A tyrosine set among alanines and a glycine marks the largely helical binding site on this target, an HTH marR-type domain-containing protein from Actinomycetes. The binder is a nanobody, with residues numbered sequentially along each chain.

Target: MSSETPSIAHDGRHSKEAELRRQLGAEVRALQSATDAVDAATAERLGINRTDLHCLDVLTQRDSAAPSELAAALGLTTGSVTAMLDRLARLGYLTREPDPQDRRKSVVRATEETRRGAADLYGPLAEEGAALMARYSLPELELLVDFLRRNRELQERHAERLRERAG

Starting nanobody: QVQLQESGGGLVQPGGSLRLSCAASGSIRRFLGMGWYRQPPGKQREWVATIFINDKIKYADSVKGRFAISRDNAKNTVYLQMNDLKPEDTAVYYCNALGRYSVSWGQGTQVTVSS

All structures and binding effects here come from computation, not measurement. Each variant is built on and compared with the template, the best design so far. Mutations are always in the nanobody.

## S27T/Y101G

Would S27T/Y101G bind better or worse than the template? In CDR1, S27 grazes target D63; in CDR3, Y101 grazes target T35, L125 and M133.

Prediction: Neither; about the same, so the template stays. T27 still brushes D63, while G101 makes no lasting contact. The tyrosine's light contacts seem dispensable.

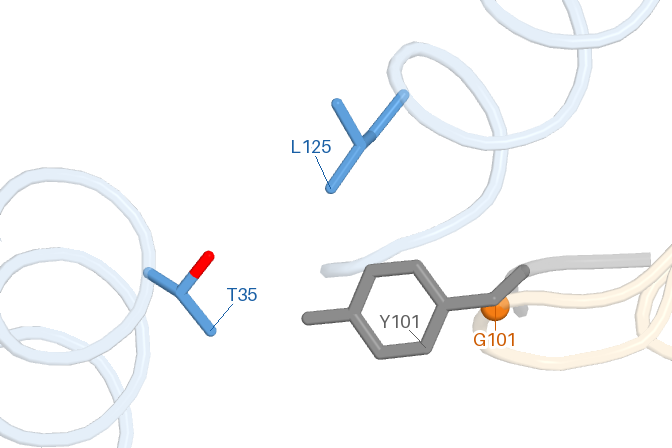
Y101G beside target T35 and L125, with the old side chain gray, the new orange and target residues blue. Throughout, dashed lines are the polar contacts of just the one model drawn; some don't hold up in repeat predictions, and the text doesn't count them.

## R30S/I53G

How does R30S/I53G compare in affinity? R30 lies against target Q61 and R62. In CDR2, I53 rests on target R115 and makes a backbone hydrogen bond with R116.

Prediction: It matches the template closely and is not kept. S30 retains the packing and hydrogen-bonds to the backbone of R62 and D63, while G53 only skims R116 and A119. A gain may be offsetting a loss.

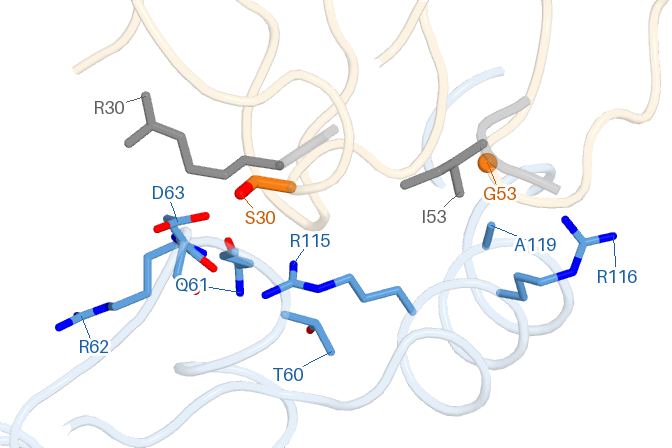
R30S/I53G with target Q61, R62, D63, R115 and R116.

## N96D/R100N

Is it true that N96D/R100N would impair recognition? In CDR3, N96 brushes target A130. R100 forms salt bridges with target D39 and D57 and both packs against and hydrogen-bonds to Y122.

Prediction: True, severely, and no reliable pose emerges. A short, neutral asparagine cannot replace those salt bridges, a likely cause, though the new charge at 96 may contribute.

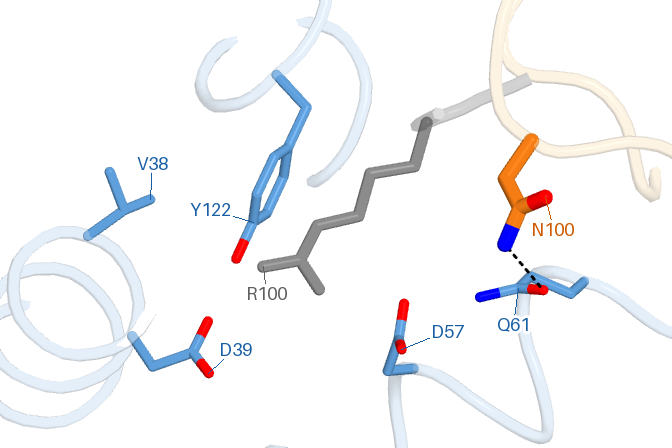
R100N with target D39, D57 and Y122.

## L32F/F52Y

Would L32F/F52Y strengthen or weaken binding? L32 rests on target A118 and Y122, and F52 on target A119, G123 and E127.

Prediction: It binds far more weakly. F32 spreads onto A119, G123 and A126, but Y52 keeps only G123, and nanobody D55 loses its salt bridge to target R116. The extra bulk may push CDR2 out of place.

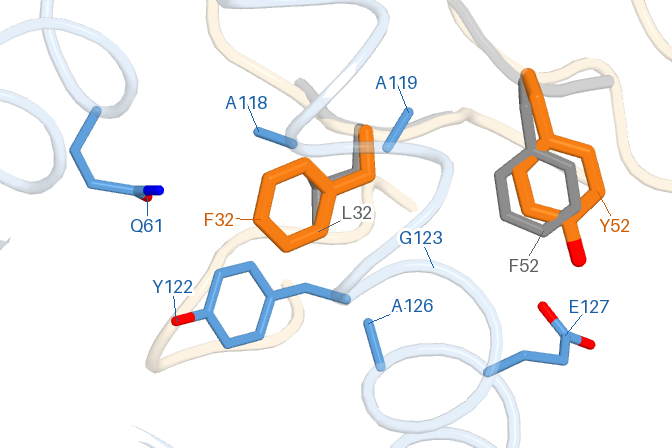
L32F/F52Y with target A118, A119, Y122, G123 and E127.

## R29A/K58Y

Where does R29A/K58Y stand against the template? R29 pairs with target E112 but lies near the like-charged R115. K58 forms a salt bridge with target E127.

Prediction: About level, so the template stays. Both salt bridges go, but nanobody Y37 and T50 now hydrogen-bond to E127, and nanobody K56 pairs with target D120, perhaps compensating.

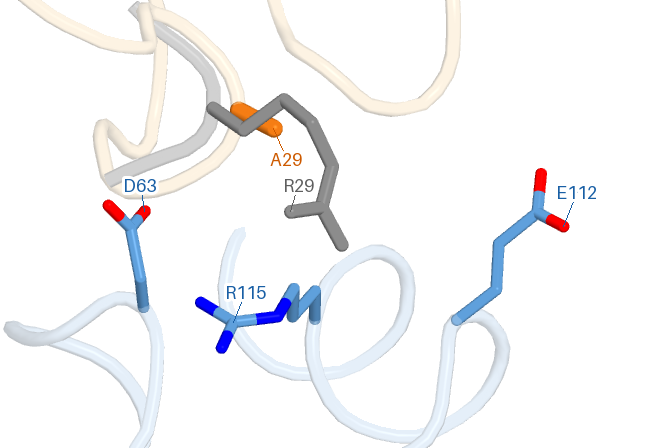
R29A with target D63, E112 and R115.

## N54Q/D55W

Would N54Q/D55W impair recognition? N54 sits against target R116 and A119 and hydrogen-bonds to D120. D55 pairs with target R116.

Prediction: Yes, greatly; the model cannot place it with confidence. Losing a complementary charge and enlarging two neighboring side chains could each disrupt the fit.

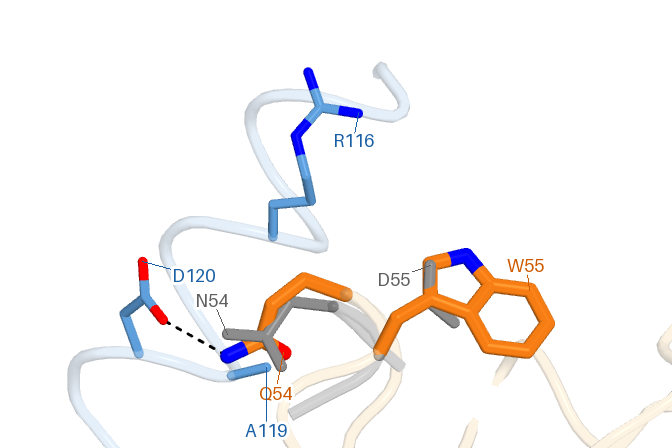
N54Q/D55W with target R116, A119 and D120.

## R29Q/L32G

Would R29Q/L32G bind better or worse? R29 supplies the salt bridge to target E112, and L32 covers target A118 and Y122.

Prediction: Far worse, with no dependable pose. Since the R29A variant held up, suspicion falls on L32G, which removes hydrophobic packing and may loosen the loop.

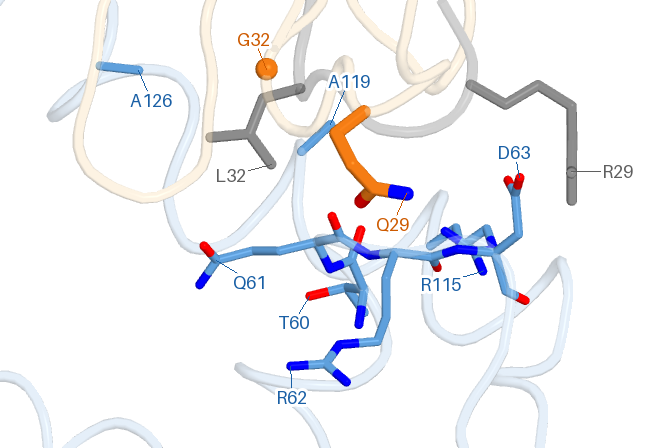
R29Q/L32G laid onto the template's pose, with target Q61, R62, R115 and A119.

## N54Q/V103M

How does N54Q/V103M compare? N54 contacts target R116, A119 and D120, while V103 in CDR3 lies against target A130.

Prediction: It falls far short, and its placement is uncertain. Both N54Q variants fare badly, suggesting little room for a longer side chain, though neither tests that mutation alone.

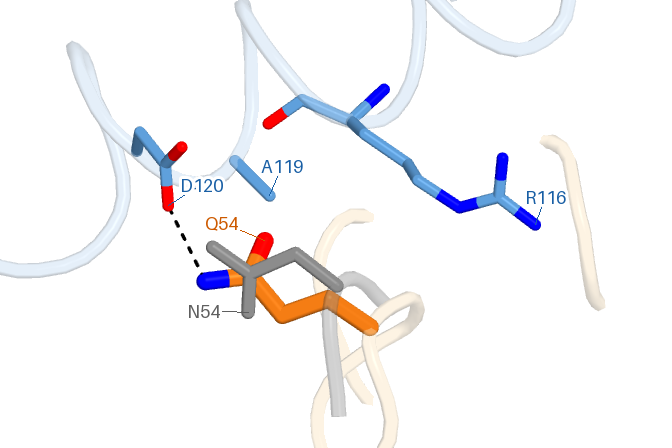
N54Q with target R116, A119 and D120.

## R30N/I53T

True or false: R30N/I53T would impair recognition? R30 leans on target Q61 and R62, and I53 contacts target R115 and R116.

Prediction: False; recognition improves, and this becomes the template. N30 keeps the packing and adds hydrogen bonds to target D63 and R115, while T53 makes only glancing contact. A neutral amide, able to donate and accept hydrogen bonds, plausibly suits this patch of mixed charge.

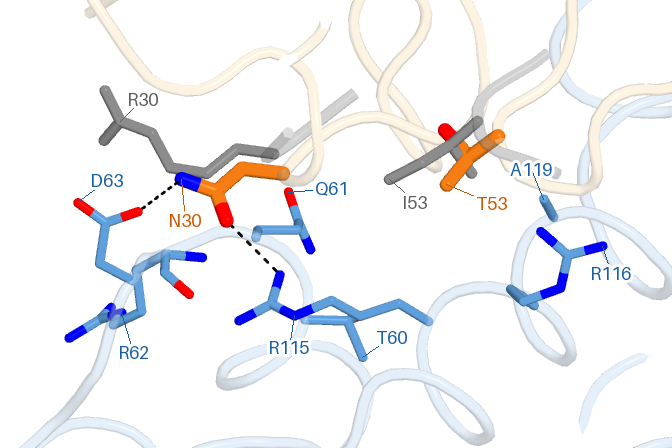
R30N/I53T with target Q61, R62, D63, R115 and R116.

## T53G/Y101F

Would T53G/Y101F bind better or worse? T53 skims target R115, R116 and A119, and Y101 brushes target T35.

Prediction: Better, and both mutations carry forward. G53 grazes R116 and A119, and F101 grazes target D57. These faint contacts do not explain the gain, though glycine may help CDR2 settle against the helix.

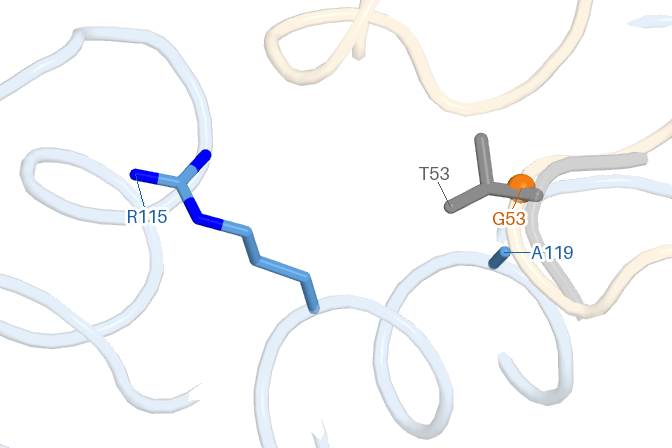
T53G with target R115 and A119.

## N54Y/F101I

How does N54Y/F101I compare in affinity? N54 now makes a backbone hydrogen bond with target R116 and rests against R116 and A119. F101 just reaches target D57.

Prediction: It falls well short. Y54 hydrogen-bonds to target E112, but the salt bridge from nanobody D55 to R116 disappears, and I101 has no stable contact. Again, a larger residue at 54 seems to disturb the loop.

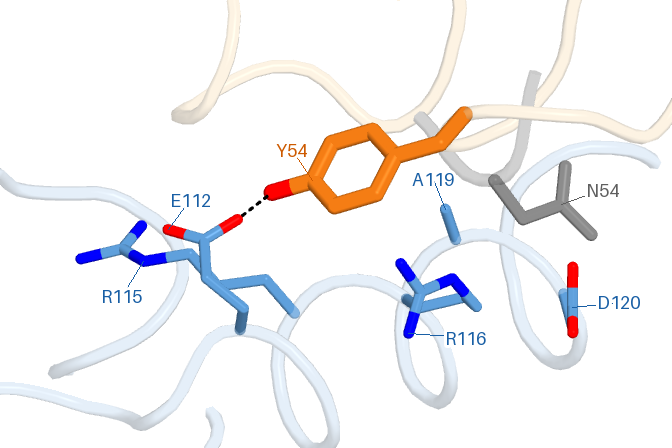
N54Y with target E112, R116 and A119.

## R29E/F52H

Would R29E/F52H impair recognition? R29 pairs with target E112 and makes a backbone hydrogen bond with R115. F52 covers target G123, P124 and E127.

Prediction: Yes, substantially. E29 loses both bonds, and H52 trades its packing for one hydrogen bond to E127. Glycine and proline probably favor a nonpolar ring, although the charge reversal at 29 may also hurt.

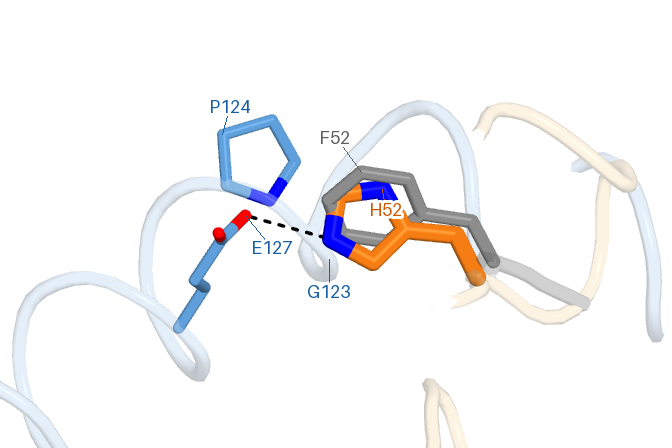
F52H with target G123, P124 and E127.

## K58N/G99N

Would K58N/G99N bind better or worse? K58 lies along target E127 in a salt bridge, and G99 in CDR3 grazes target A126.

Prediction: Better, making this the new template. N58 hydrogen-bonds to E127, N99 brushes target Q61 and A126, and nanobody R100 loses its salt bridge to target D57. E127 apparently needs no charged partner, but the contacts leave the gain unexplained.

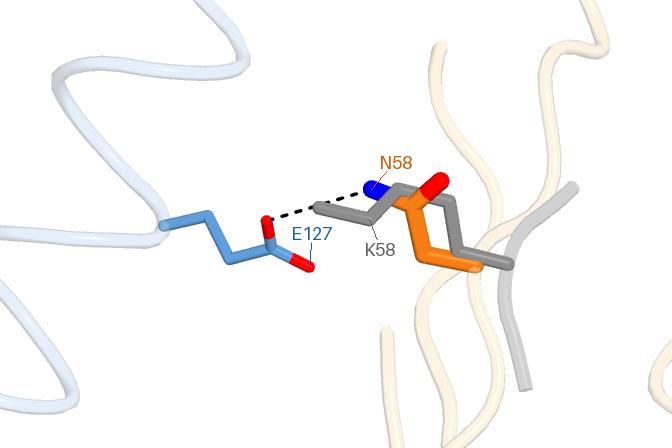
K58N with target E127.

## N30K/N96L

Where does N30K/N96L stand? N30 packs against target Q61 and R62 and hydrogen-bonds to D63 and R115. N96 grazes target A130.

Prediction: Below the template. K30 keeps only Q61, while L96 still just brushes A130. The lost hydrogen bonds, and a positive charge near two target arginines, are the likelier cause.

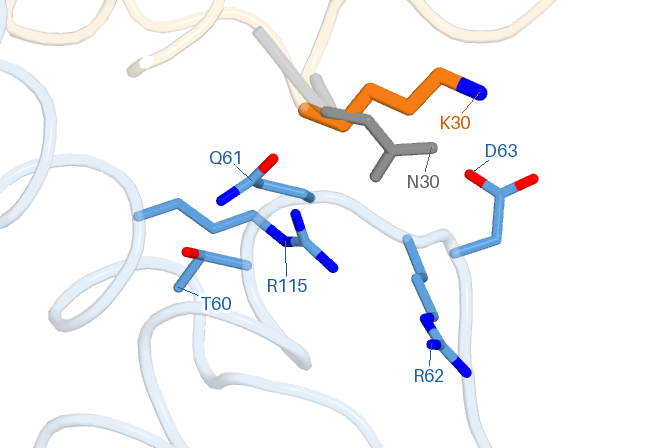
N30K with target Q61, R62, D63 and R115.

## G53R/D55T

Is it true that G53R/D55T would impair recognition? G53 skims target R116 and A119, and D55 pairs with target R116.

Prediction: True, by a wide margin. R53 gains a salt bridge to target E112 but crowds the like-charged R115. T55 loses contact, and nanobody N54 loses its backbone hydrogen bond with R116. Adding positive charge while removing negative charge probably suits these arginines poorly.

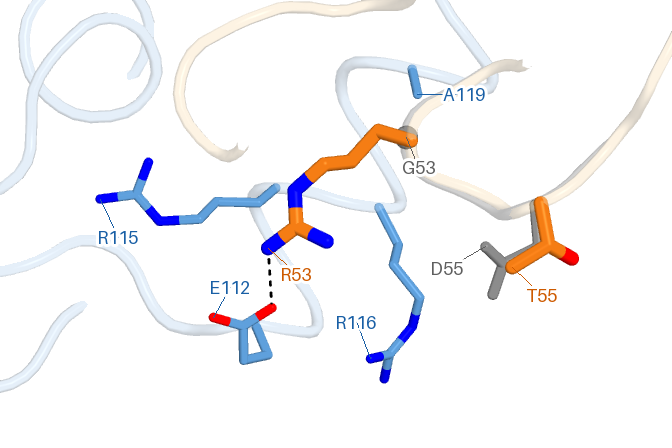
G53R/D55T with target E112, R115 and R116.

## I57L/N99Q

Would I57L/N99Q bind better or worse? I57 in CDR2 has no consistent contact, and N99 brushes target Q61 and A126.

Prediction: Neither, so the template stays. L57 remains out of contact, Q99 hydrogen-bonds to Q61, and nanobody R100 regains target D57. Extra polar contacts need not add affinity, perhaps because they replace bonds to water.

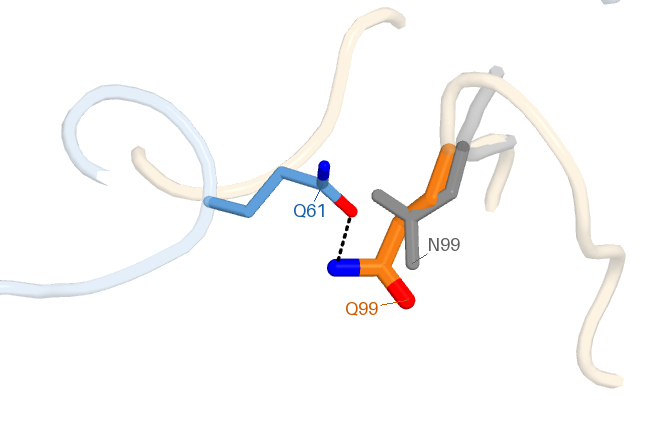
N99Q with target Q61.

## F52E/L98R

How does F52E/L98R compare? F52 covers target G123, P124 and E127, and L98 in CDR3 rests on target A126 and E127.

Prediction: It falls far short, with no trustworthy pose. Both mutations put charges where hydrophobic side chains packed, and E52 may also repel E127.

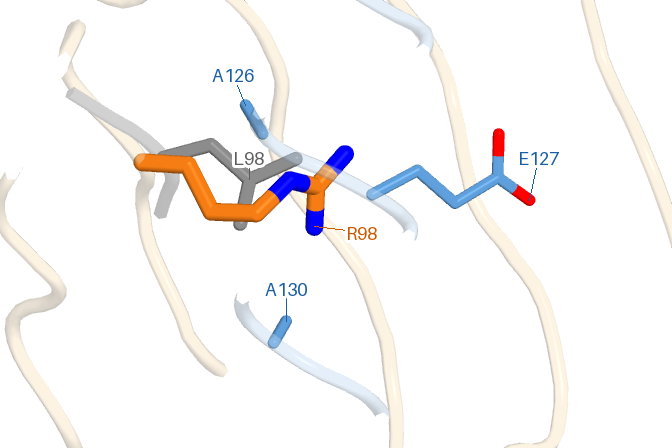
L98R with target A126, E127 and A130.

## What this target wants

The best design carries R30N, I53G, K58N, G99N and Y101F. It is predicted to bind far better than the start, with a confidently modelled interface.

Final nanobody: QVQLQESGGGLVQPGGSLRLSCAASGSIRNFLGMGWYRQPPGKQREWVATIFGNDKINYADSVKGRFAISRDNAKNTVYLQMNDLKPEDTAVYYCNALNRFSVSWGQGTQVTVSS

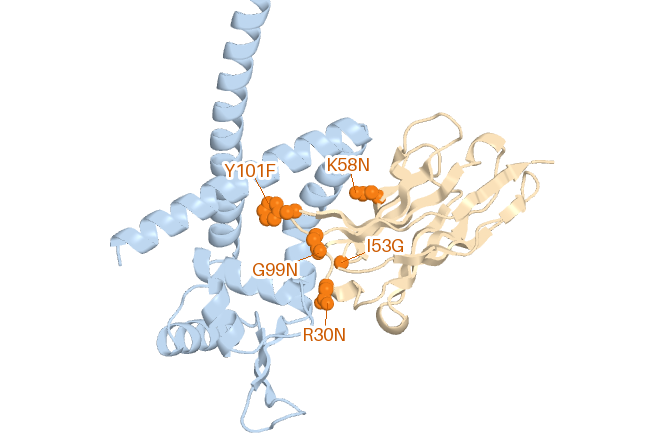
The final complex, target pale blue and nanobody pale orange, with side chains that differ from the start as orange spheres.

Because mutations came in pairs, preferences at single positions are inferences. The predictions favor a hydrophobic center: nanobody L32 on target A118, Y122 and G123, F52 on G123 and P124, L98 on A126, and V103 on A130.

Around it, they favor arginine at nanobody position 100 for target D39 and Y122, and aspartate at 55 for target R116. Short, neutral amides suit position 30 beside target D63 and R115, 54 against R116, and 58 at E127. Position 53 does best small. R29 pairs with target E112 but appears less essential, and positions 27, 57, 99 and 101 seem more forgiving.

The predictions argue against enlarging position 54, resizing 32, putting polar or charged groups at 52 or 98, adding positive charge near target R115, and giving up the charges at 55 or 100.